# Substitutions in a minibinder against a DUF2023 family protein

The binder covers a mixed surface on its target, a DUF2023 family protein from the PVC group: a leucine- and tyrosine-rich patch, flanked by strands bearing polar side chains and by a helix rich in charged ones.

Target sequence: MQVFGHHVYEYRKGLRNLVLHTVRADELHAAIHRLELAEIEYQTYPVKNTDRVNIFFGAKESVDVIRVIGKDDLNHYTPEEDFMLGTMLGYDRRQQCVRYLEQRVKWEKRQAQSTEKSDVLDRGC

Starting binder, 91 residues: SIDEVIFAMIEKMVRDLGAQVGLDSEDVRSIAELLFDLLKNGGDEEALREYLYDLFRAKGAFPFAAQFVVNEIFDGLLEISEEYEEMKRQQ

In silico complex, binder last:
Amino acid sequence: MQVFGHHVYEYRKGLRNLVLHTVRADELHAAIHRLELAEIEYQTYPVKNTDRVNIFFGAKESVDVIRVIGKDDLNHYTPEEDFMLGTMLGYDRRQQCVRYLEQRVKWEKRQAQSTEKSDVLDRGC
Amino acid sequence: SIDEVIFAMIEKMVRDLGAQVGLDSEDVRSIAELLFDLLKNGGDEEALREYLYDLFRAKGAFPFAAQFVVNEIFDGLLEISEEYEEMKRQQ
């Protein structure tokens, strides 16, 4: 809970507009209560097969973007969503650009392979 | 012993957080050993952070997930290190 408290402090000082933090399930109710008392918007996602829960919290608009994306698995984001979330969480912006360009290339290769398989199947019909 | 308790806490944390980046049991134990060594003997935390990020990427984690799980592991290690110091004071 000490780390969670530091994250809430950083948000309230305006240093971060969106935070993502993992808590143990036995800490969840205390964490949520603290956010509710501070009137801080939040969204939770359980980490499957663990006693951990991921909490997004921060400005309502930032949390609403998380809800619109609506993905509880961090590995299912598109390259654009991945870039958006890393940037919103305050990760180094130049590094985020490098990582996005790398991930975009991989994504395009996967889409080209999927399209090629679909074209082959269509022609075979 | 205190060391055994602390190592078990680190290993469980790594297992739980590492579920999001595709770690197997051997990865979990290896990382827990590195983290315990850092906690007990010190070292270059930033180098270990970069090593873990690269490992998670090699396992197929997306950049956001890899970076997030590294950050959460070190946040958890900080809390465990405080528990370790408290347990040592009580001896």

Binder helix 4 runs from the patch around target Leu85 and Tyr91, past His21 and Thr22, to the target's N-terminus. Helix 1, helix 3 and the loop before helix 4 cover the edges.

All structures and binding changes here come from computation, with no measurement to confirm them. Each design is built on and compared with the best so far, called the template.

## 1. K12L and P63F

K12L with P63F ranks far worse. In helix 1, Leu12 loses the lysine's salt bridge to target Asp51. At the start of helix 4, Pro63 rests against target Asp82, Arg99 and Gln103, whereas phenylalanine keeps only Arg99. Binder Tyr53 also loses its hold on that arginine. Either substitution could be responsible.

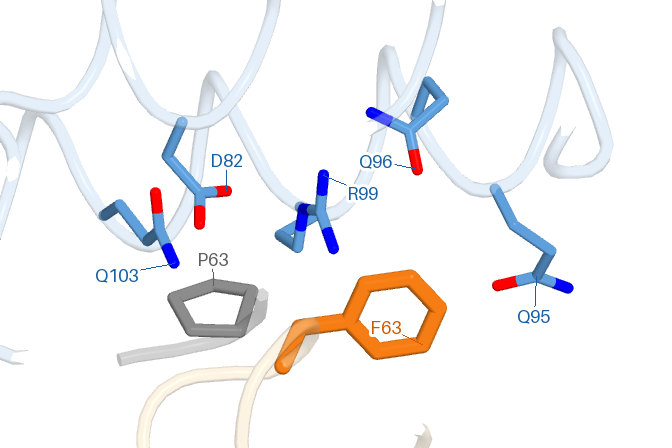
P63F near target Asp82, Arg99 and Gln103, with the old side chain gray, the new one orange and target residues blue. Dashes in these pictures mark polar contacts in a single prediction; only those that persist from model to model count as bonds in the text.

## 2. Y53E and P63E

Together, Y53E and P63E are predicted to diminish binding. Helix 3 loses the tyrosine's hydrogen bond and packing with target Arg99. Binder Glu63 forms a salt bridge to that arginine but gives up target Asp82 and Gln103, so charge pairing apparently cannot replace the original fit.

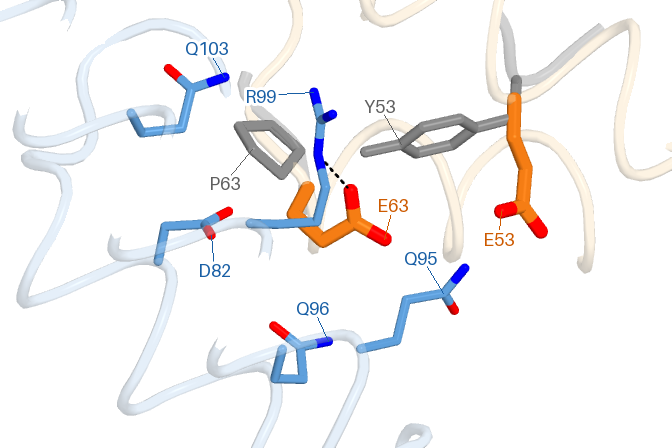
P63E and Y53E beside target Asp82, Gln95, Arg99 and Gln103.

## 3. D75N

D75N brings a predicted loss. This helix 4 position still touches target Val3, but its hydrogen bond to His7 disappears. The histidine may prefer a carboxylate partner to a neutral amide.

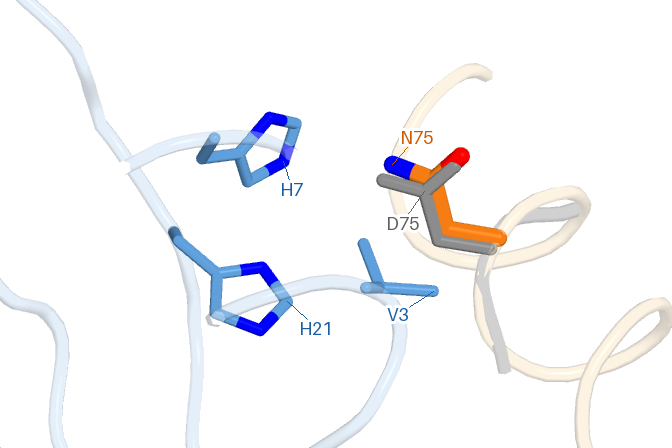
D75N with target Val3, His7 and His21.

## 4. Q20M and F62K

Q20M plus F62K is predicted to boost binding, and both enter the template. In helix 1, Met20 keeps the contacts with target Val47 and Asn75 but loses a hydrogen bond to Asn54. In the binder loop, Lys62 trades the ring's packing against target His76, Tyr77 and Gln103 for hydrogen bonds to the backbone of Asn75 and Tyr77. Lysine's amine suits exposed carbonyls, though neither substitution can be credited alone.

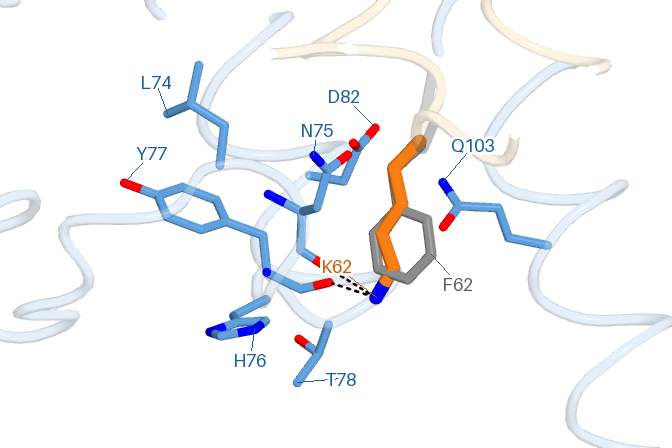
F62K beside target Asn75, His76, Tyr77 and Gln103.

## 5. E72T and E82T

With E72T and E82T, both in helix 4, predicted binding is reduced. Binder Glu72 hydrogen-bonds to target His21 and Thr22, including the latter's backbone, while the shorter threonine hardly reaches Thr22. Binder Glu82 only grazes target Gln2, making position 72 the likelier cause.

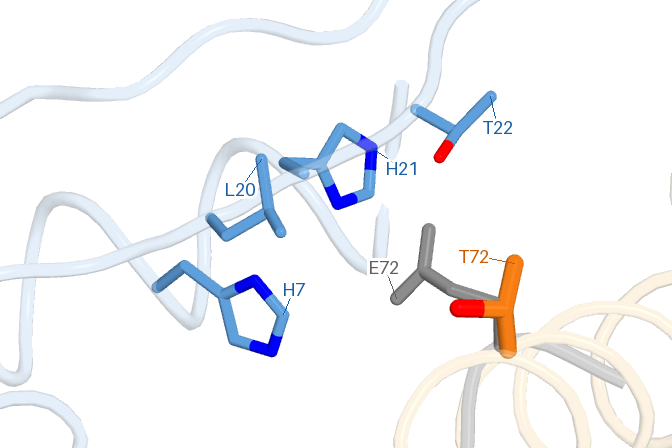
E72T facing target His7, Leu20, His21 and Thr22.

## 6. E72L

The predicted effect of E72L is strongly negative. No reliable bound arrangement emerges, so the new contacts are unknown. Leucine's side chain cannot hydrogen-bond to target His21 or Thr22, which suggests that this strand needs a polar partner with glutamate's reach.

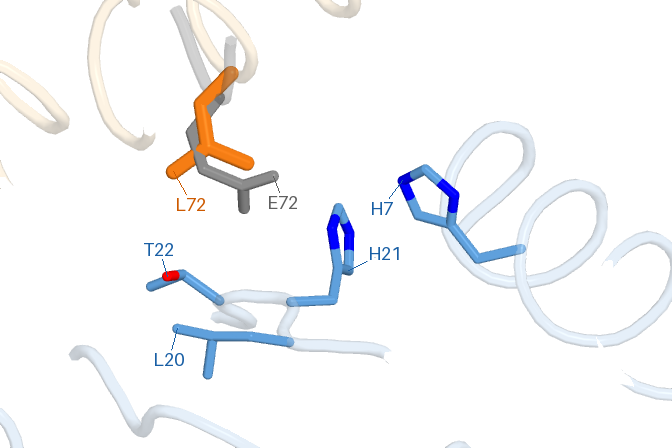
E72L with target His7, Leu20, His21 and Thr22.

## 7. D16Y and K62N

Combining D16Y and K62N gives a large predicted loss, and the binder's placement becomes uncertain. Tyrosine cannot reproduce the salt bridge from Asp16, in binder helix 1, to target Arg52. Asparagine may be too short to reach the target backbone as Lys62 does. Their effects cannot be separated.

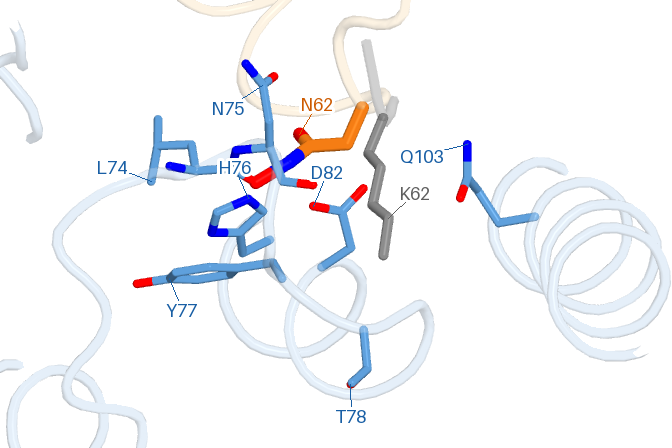
K62N near target Asn75, His76 and Tyr77.

## 8. L55K

L55K leaves predicted binding essentially unchanged and is not kept. Neither side chain at this helix 3 position makes a lasting target contact, which fits the neutral result.

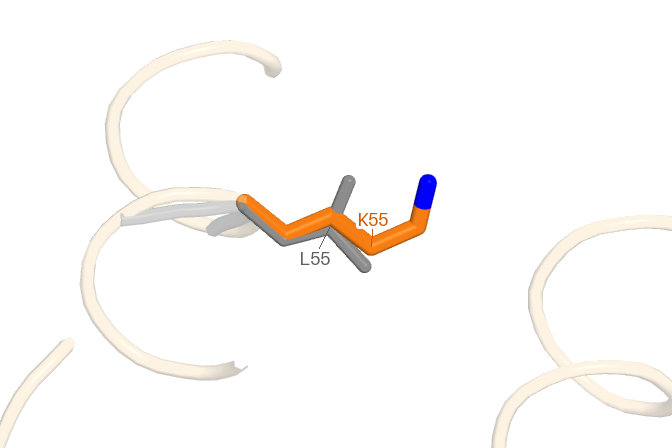
L55K, with no target residue near enough to draw.

## 9. Y53Q and Q67F

The design carrying Y53Q and Q67F ranks much worse. Binder Tyr53 and Gln67 hydrogen-bond to target Arg99 from helices 3 and 4. Both bonds vanish, although Phe67 still lies against target Tyr91. Depriving the arginine of these polar partners is a plausible cause.

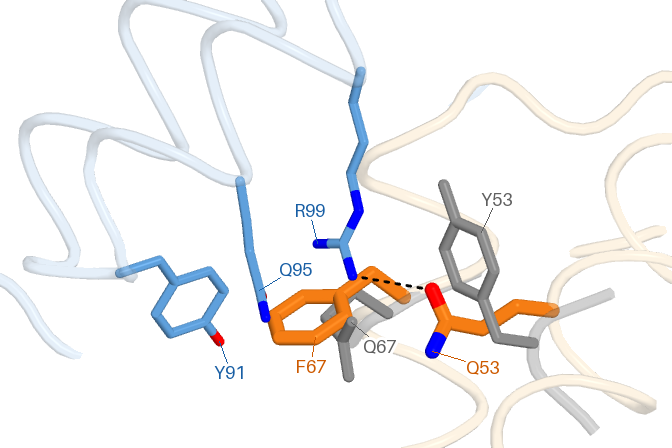
Q67F and Y53Q around target Tyr91, Gln95 and Arg99.

## 10. D16T and M20F

D16T and M20F, both in helix 1, are predicted to diminish binding sharply. The complex is too uncertain for contacts to explain why. Threonine removes the charge that pairs with target Arg52, and a rigid ring might fit poorly beside target Val47.

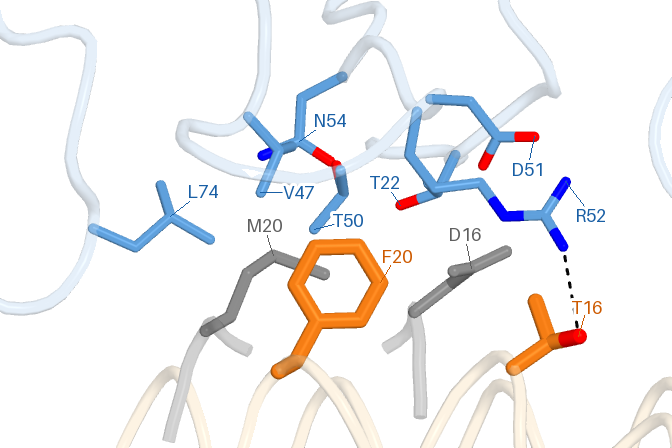
M20F and D16T near target Val47, Asp51, Arg52 and Asn54.

## 11. Y53S and E79Y

Predicted binding is greatly reduced by Y53S with E79Y, and no dependable binding position is found. Serine is probably too small to replace Tyr53 against target Arg99. In helix 4, the new tyrosine replaces a glutamate that hydrogen-bonds to the backbone of target Gln2 and Val3. Either change could matter.

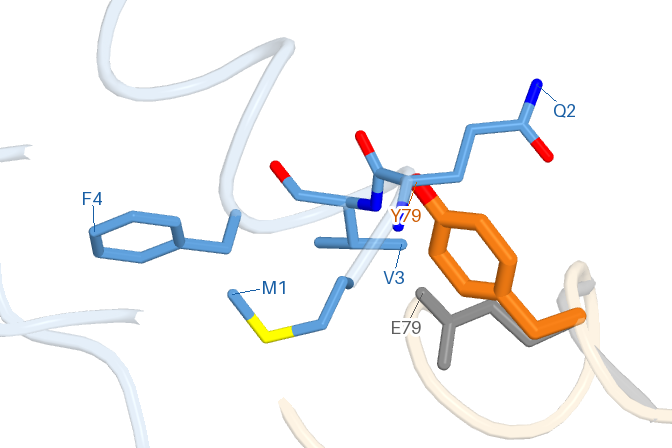
E79Y laid onto the template's pose, beside target Met1, Gln2, Val3 and Phe4.

## 12. F68L

F68L ranks worse. Phe68, in binder helix 4, spans target Leu20, His21 and Leu74, while leucine reaches only Leu20. Binder Lys62 and Glu72 also lose hydrogen bonds. A flat ring seems to suit this site better than a branched chain.

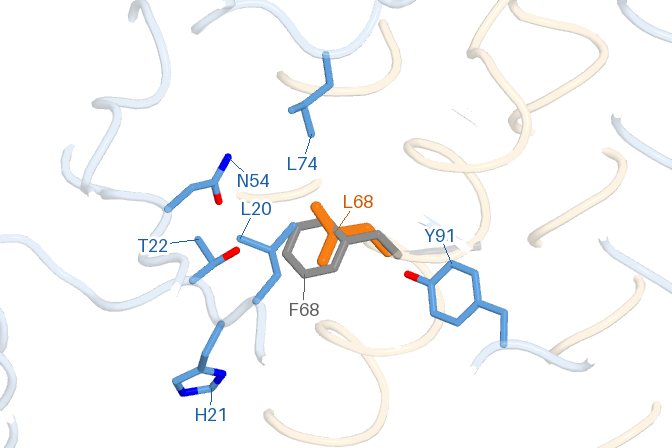
F68L against target Leu20, His21, Thr22 and Leu74.

## 13. F64M

F64M yields a predicted gain and joins the template. This helix 4 residue sits in the hydrophobic patch. Methionine retains target Leu85, Gly86 and Tyr91 and the backbone hydrogen bond to Asp82. It adds packing against Asp82 while releasing Leu20, Leu74 and Leu89. Binder Ala65 now meets target Leu74, so the flexible side chain may let the helix settle more comfortably.

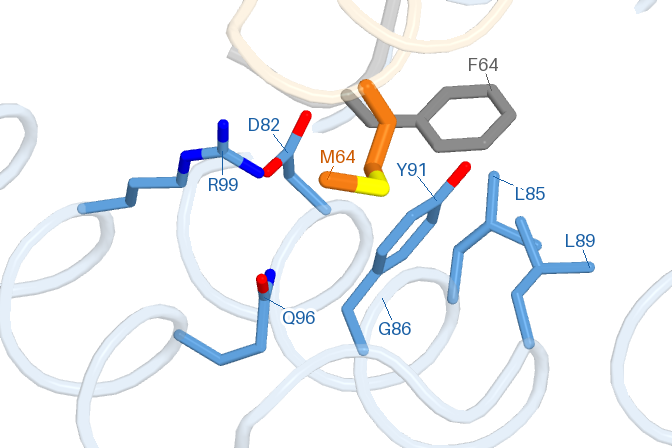
F64M among target Asp82, Leu85, Gly86, Leu89 and Tyr91.

## 14. F68H

Predicted binding is improved by F68H, which is carried forward. Histidine stays against target Leu20 and His21, drops Asn54 and Leu74, and hydrogen-bonds to Thr22. Read alongside F68L, this suggests that the site favors a ring, especially one with a polar atom for the threonine.

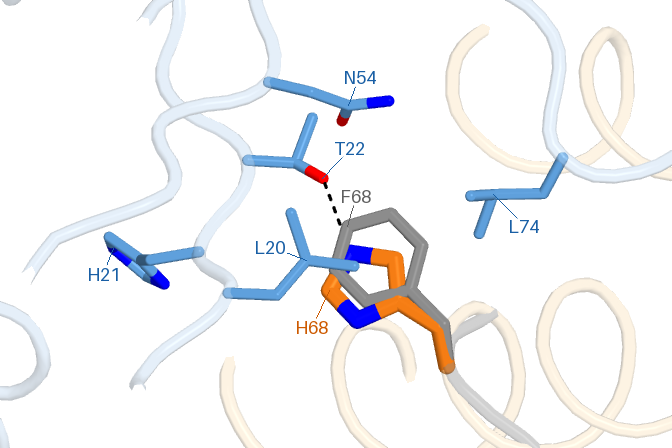
F68H beside target Leu20, His21, Thr22, Asn54 and Leu74.

## 15. D75E

D75E ranks about level with the template, so aspartate stays. Glutamate keeps the contact with target Val3 and makes a hydrogen bond to His7 that the current template lacks. Binder Glu79 meanwhile loses its bond to the Val3 backbone, perhaps offsetting this.

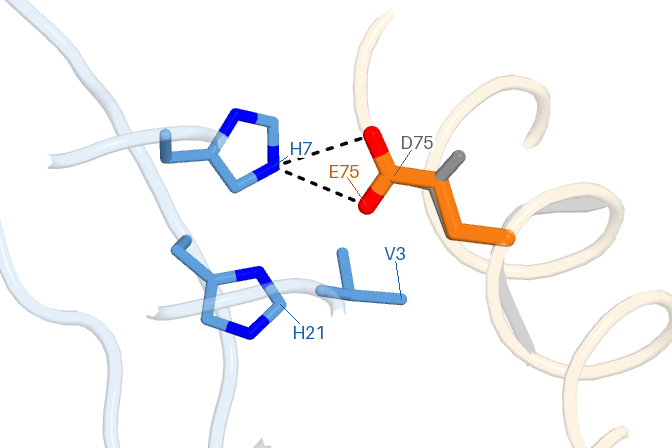
D75E with target Val3, His7 and His21.

## 16. K62R

The predicted effect of K62R is roughly neutral, and lysine is retained. Arginine also bonds to the backbone of the target loop, though it approaches the like-charged target Arg110. Either long, basic side chain seems acceptable.

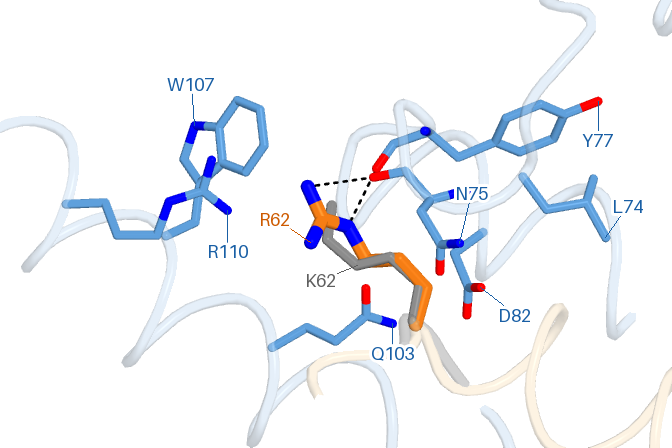
K62R near target Asn75, Tyr77 and Arg110.

## 17. A65F

A65F produces a large predicted loss. Both side chains touch target Leu74, but with phenylalanine, binder Leu17 leaves target Thr22 and binder Met20 loses its backbone hydrogen bond to target Asn75. The extra bulk in helix 4 may push helix 1 out of place.

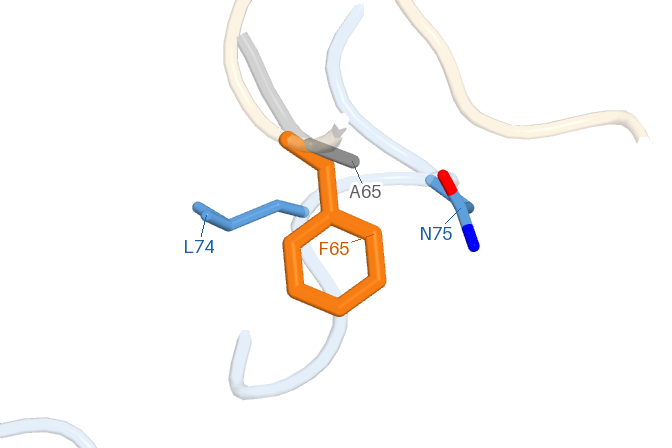
A65F next to target Leu74 and Asn75.

## 18. E79T

With E79T, predicted binding is about the same, and the template stands. Threonine loses the hydrogen bond to the backbone of target Val3 and only brushes that residue, so this peripheral contact appears dispensable.

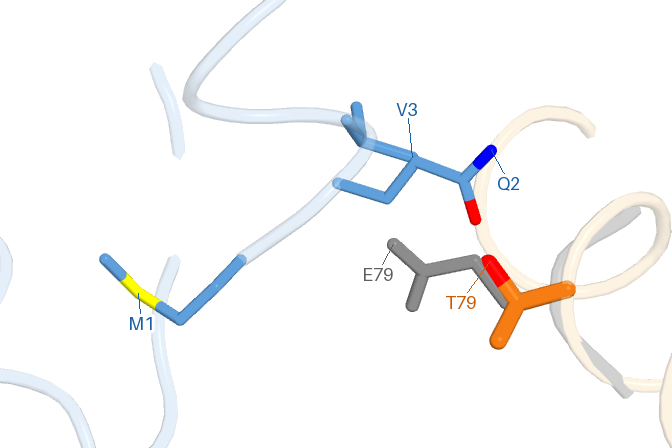
E79T by target Met1, Gln2 and Val3.

## 19. K62D and E79L

K62D with E79L ranks far worse. Binder Asp62 keeps contact with target Asn75 but loses the bond to the Tyr77 backbone, while binder Leu79 lies against target Gln2 and Val3. Since position 79 tolerates threonine, suspicion falls on the negative charge near the target's loop carbonyls and Asp82, although K62D is not tested alone.

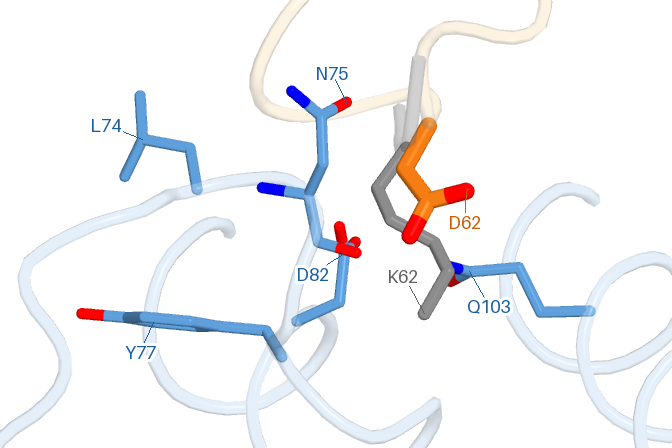
K62D beside target Asn75, Tyr77 and Asp82.

## What this target wants from a binder

Design 14 is the best overall. It carries Q20M, F62K, F64M and F68H and ranks far better than the start, with a confidently predicted interface.

Final sequence: SIDEVIFAMIEKMVRDLGAMVGLDSEDVRSIAELLFDLLKNGGDEEALREYLYDLFRAKGAKPMAAQHVVNEIFDGLLEISEEYEEMKRQQ

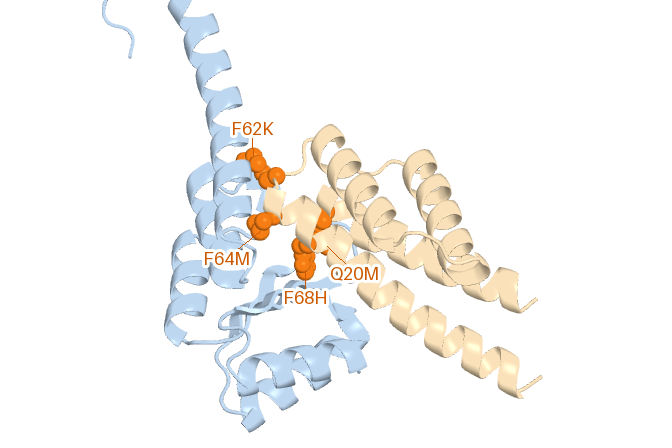
The final complex, with the target pale blue, the binder pale orange and side chains that differ from the start as orange spheres.

The predictions favor an interface carried by binder helix 4: flexible methionine at 64 in the hydrophobic patch, a small residue at 65, histidine at 68 and glutamate at 72 along target His21 and Thr22, and an acid at 75 near target His7.

Around that core, they favor a long, basic side chain at binder position 62. They also support keeping binder Tyr53, Pro63 and Gln67 around target Arg99, and binder Asp16 and Met20 against target Arg52 and Val47, although that evidence comes from paired substitutions. Binder position 55 tolerates lysine, and 79 tolerates threonine.

The predictions disfavor bulk at binder position 65, leucine at 68 or 72, a neutral amide at 75 and, less certainly, a short or acidic side chain at 62.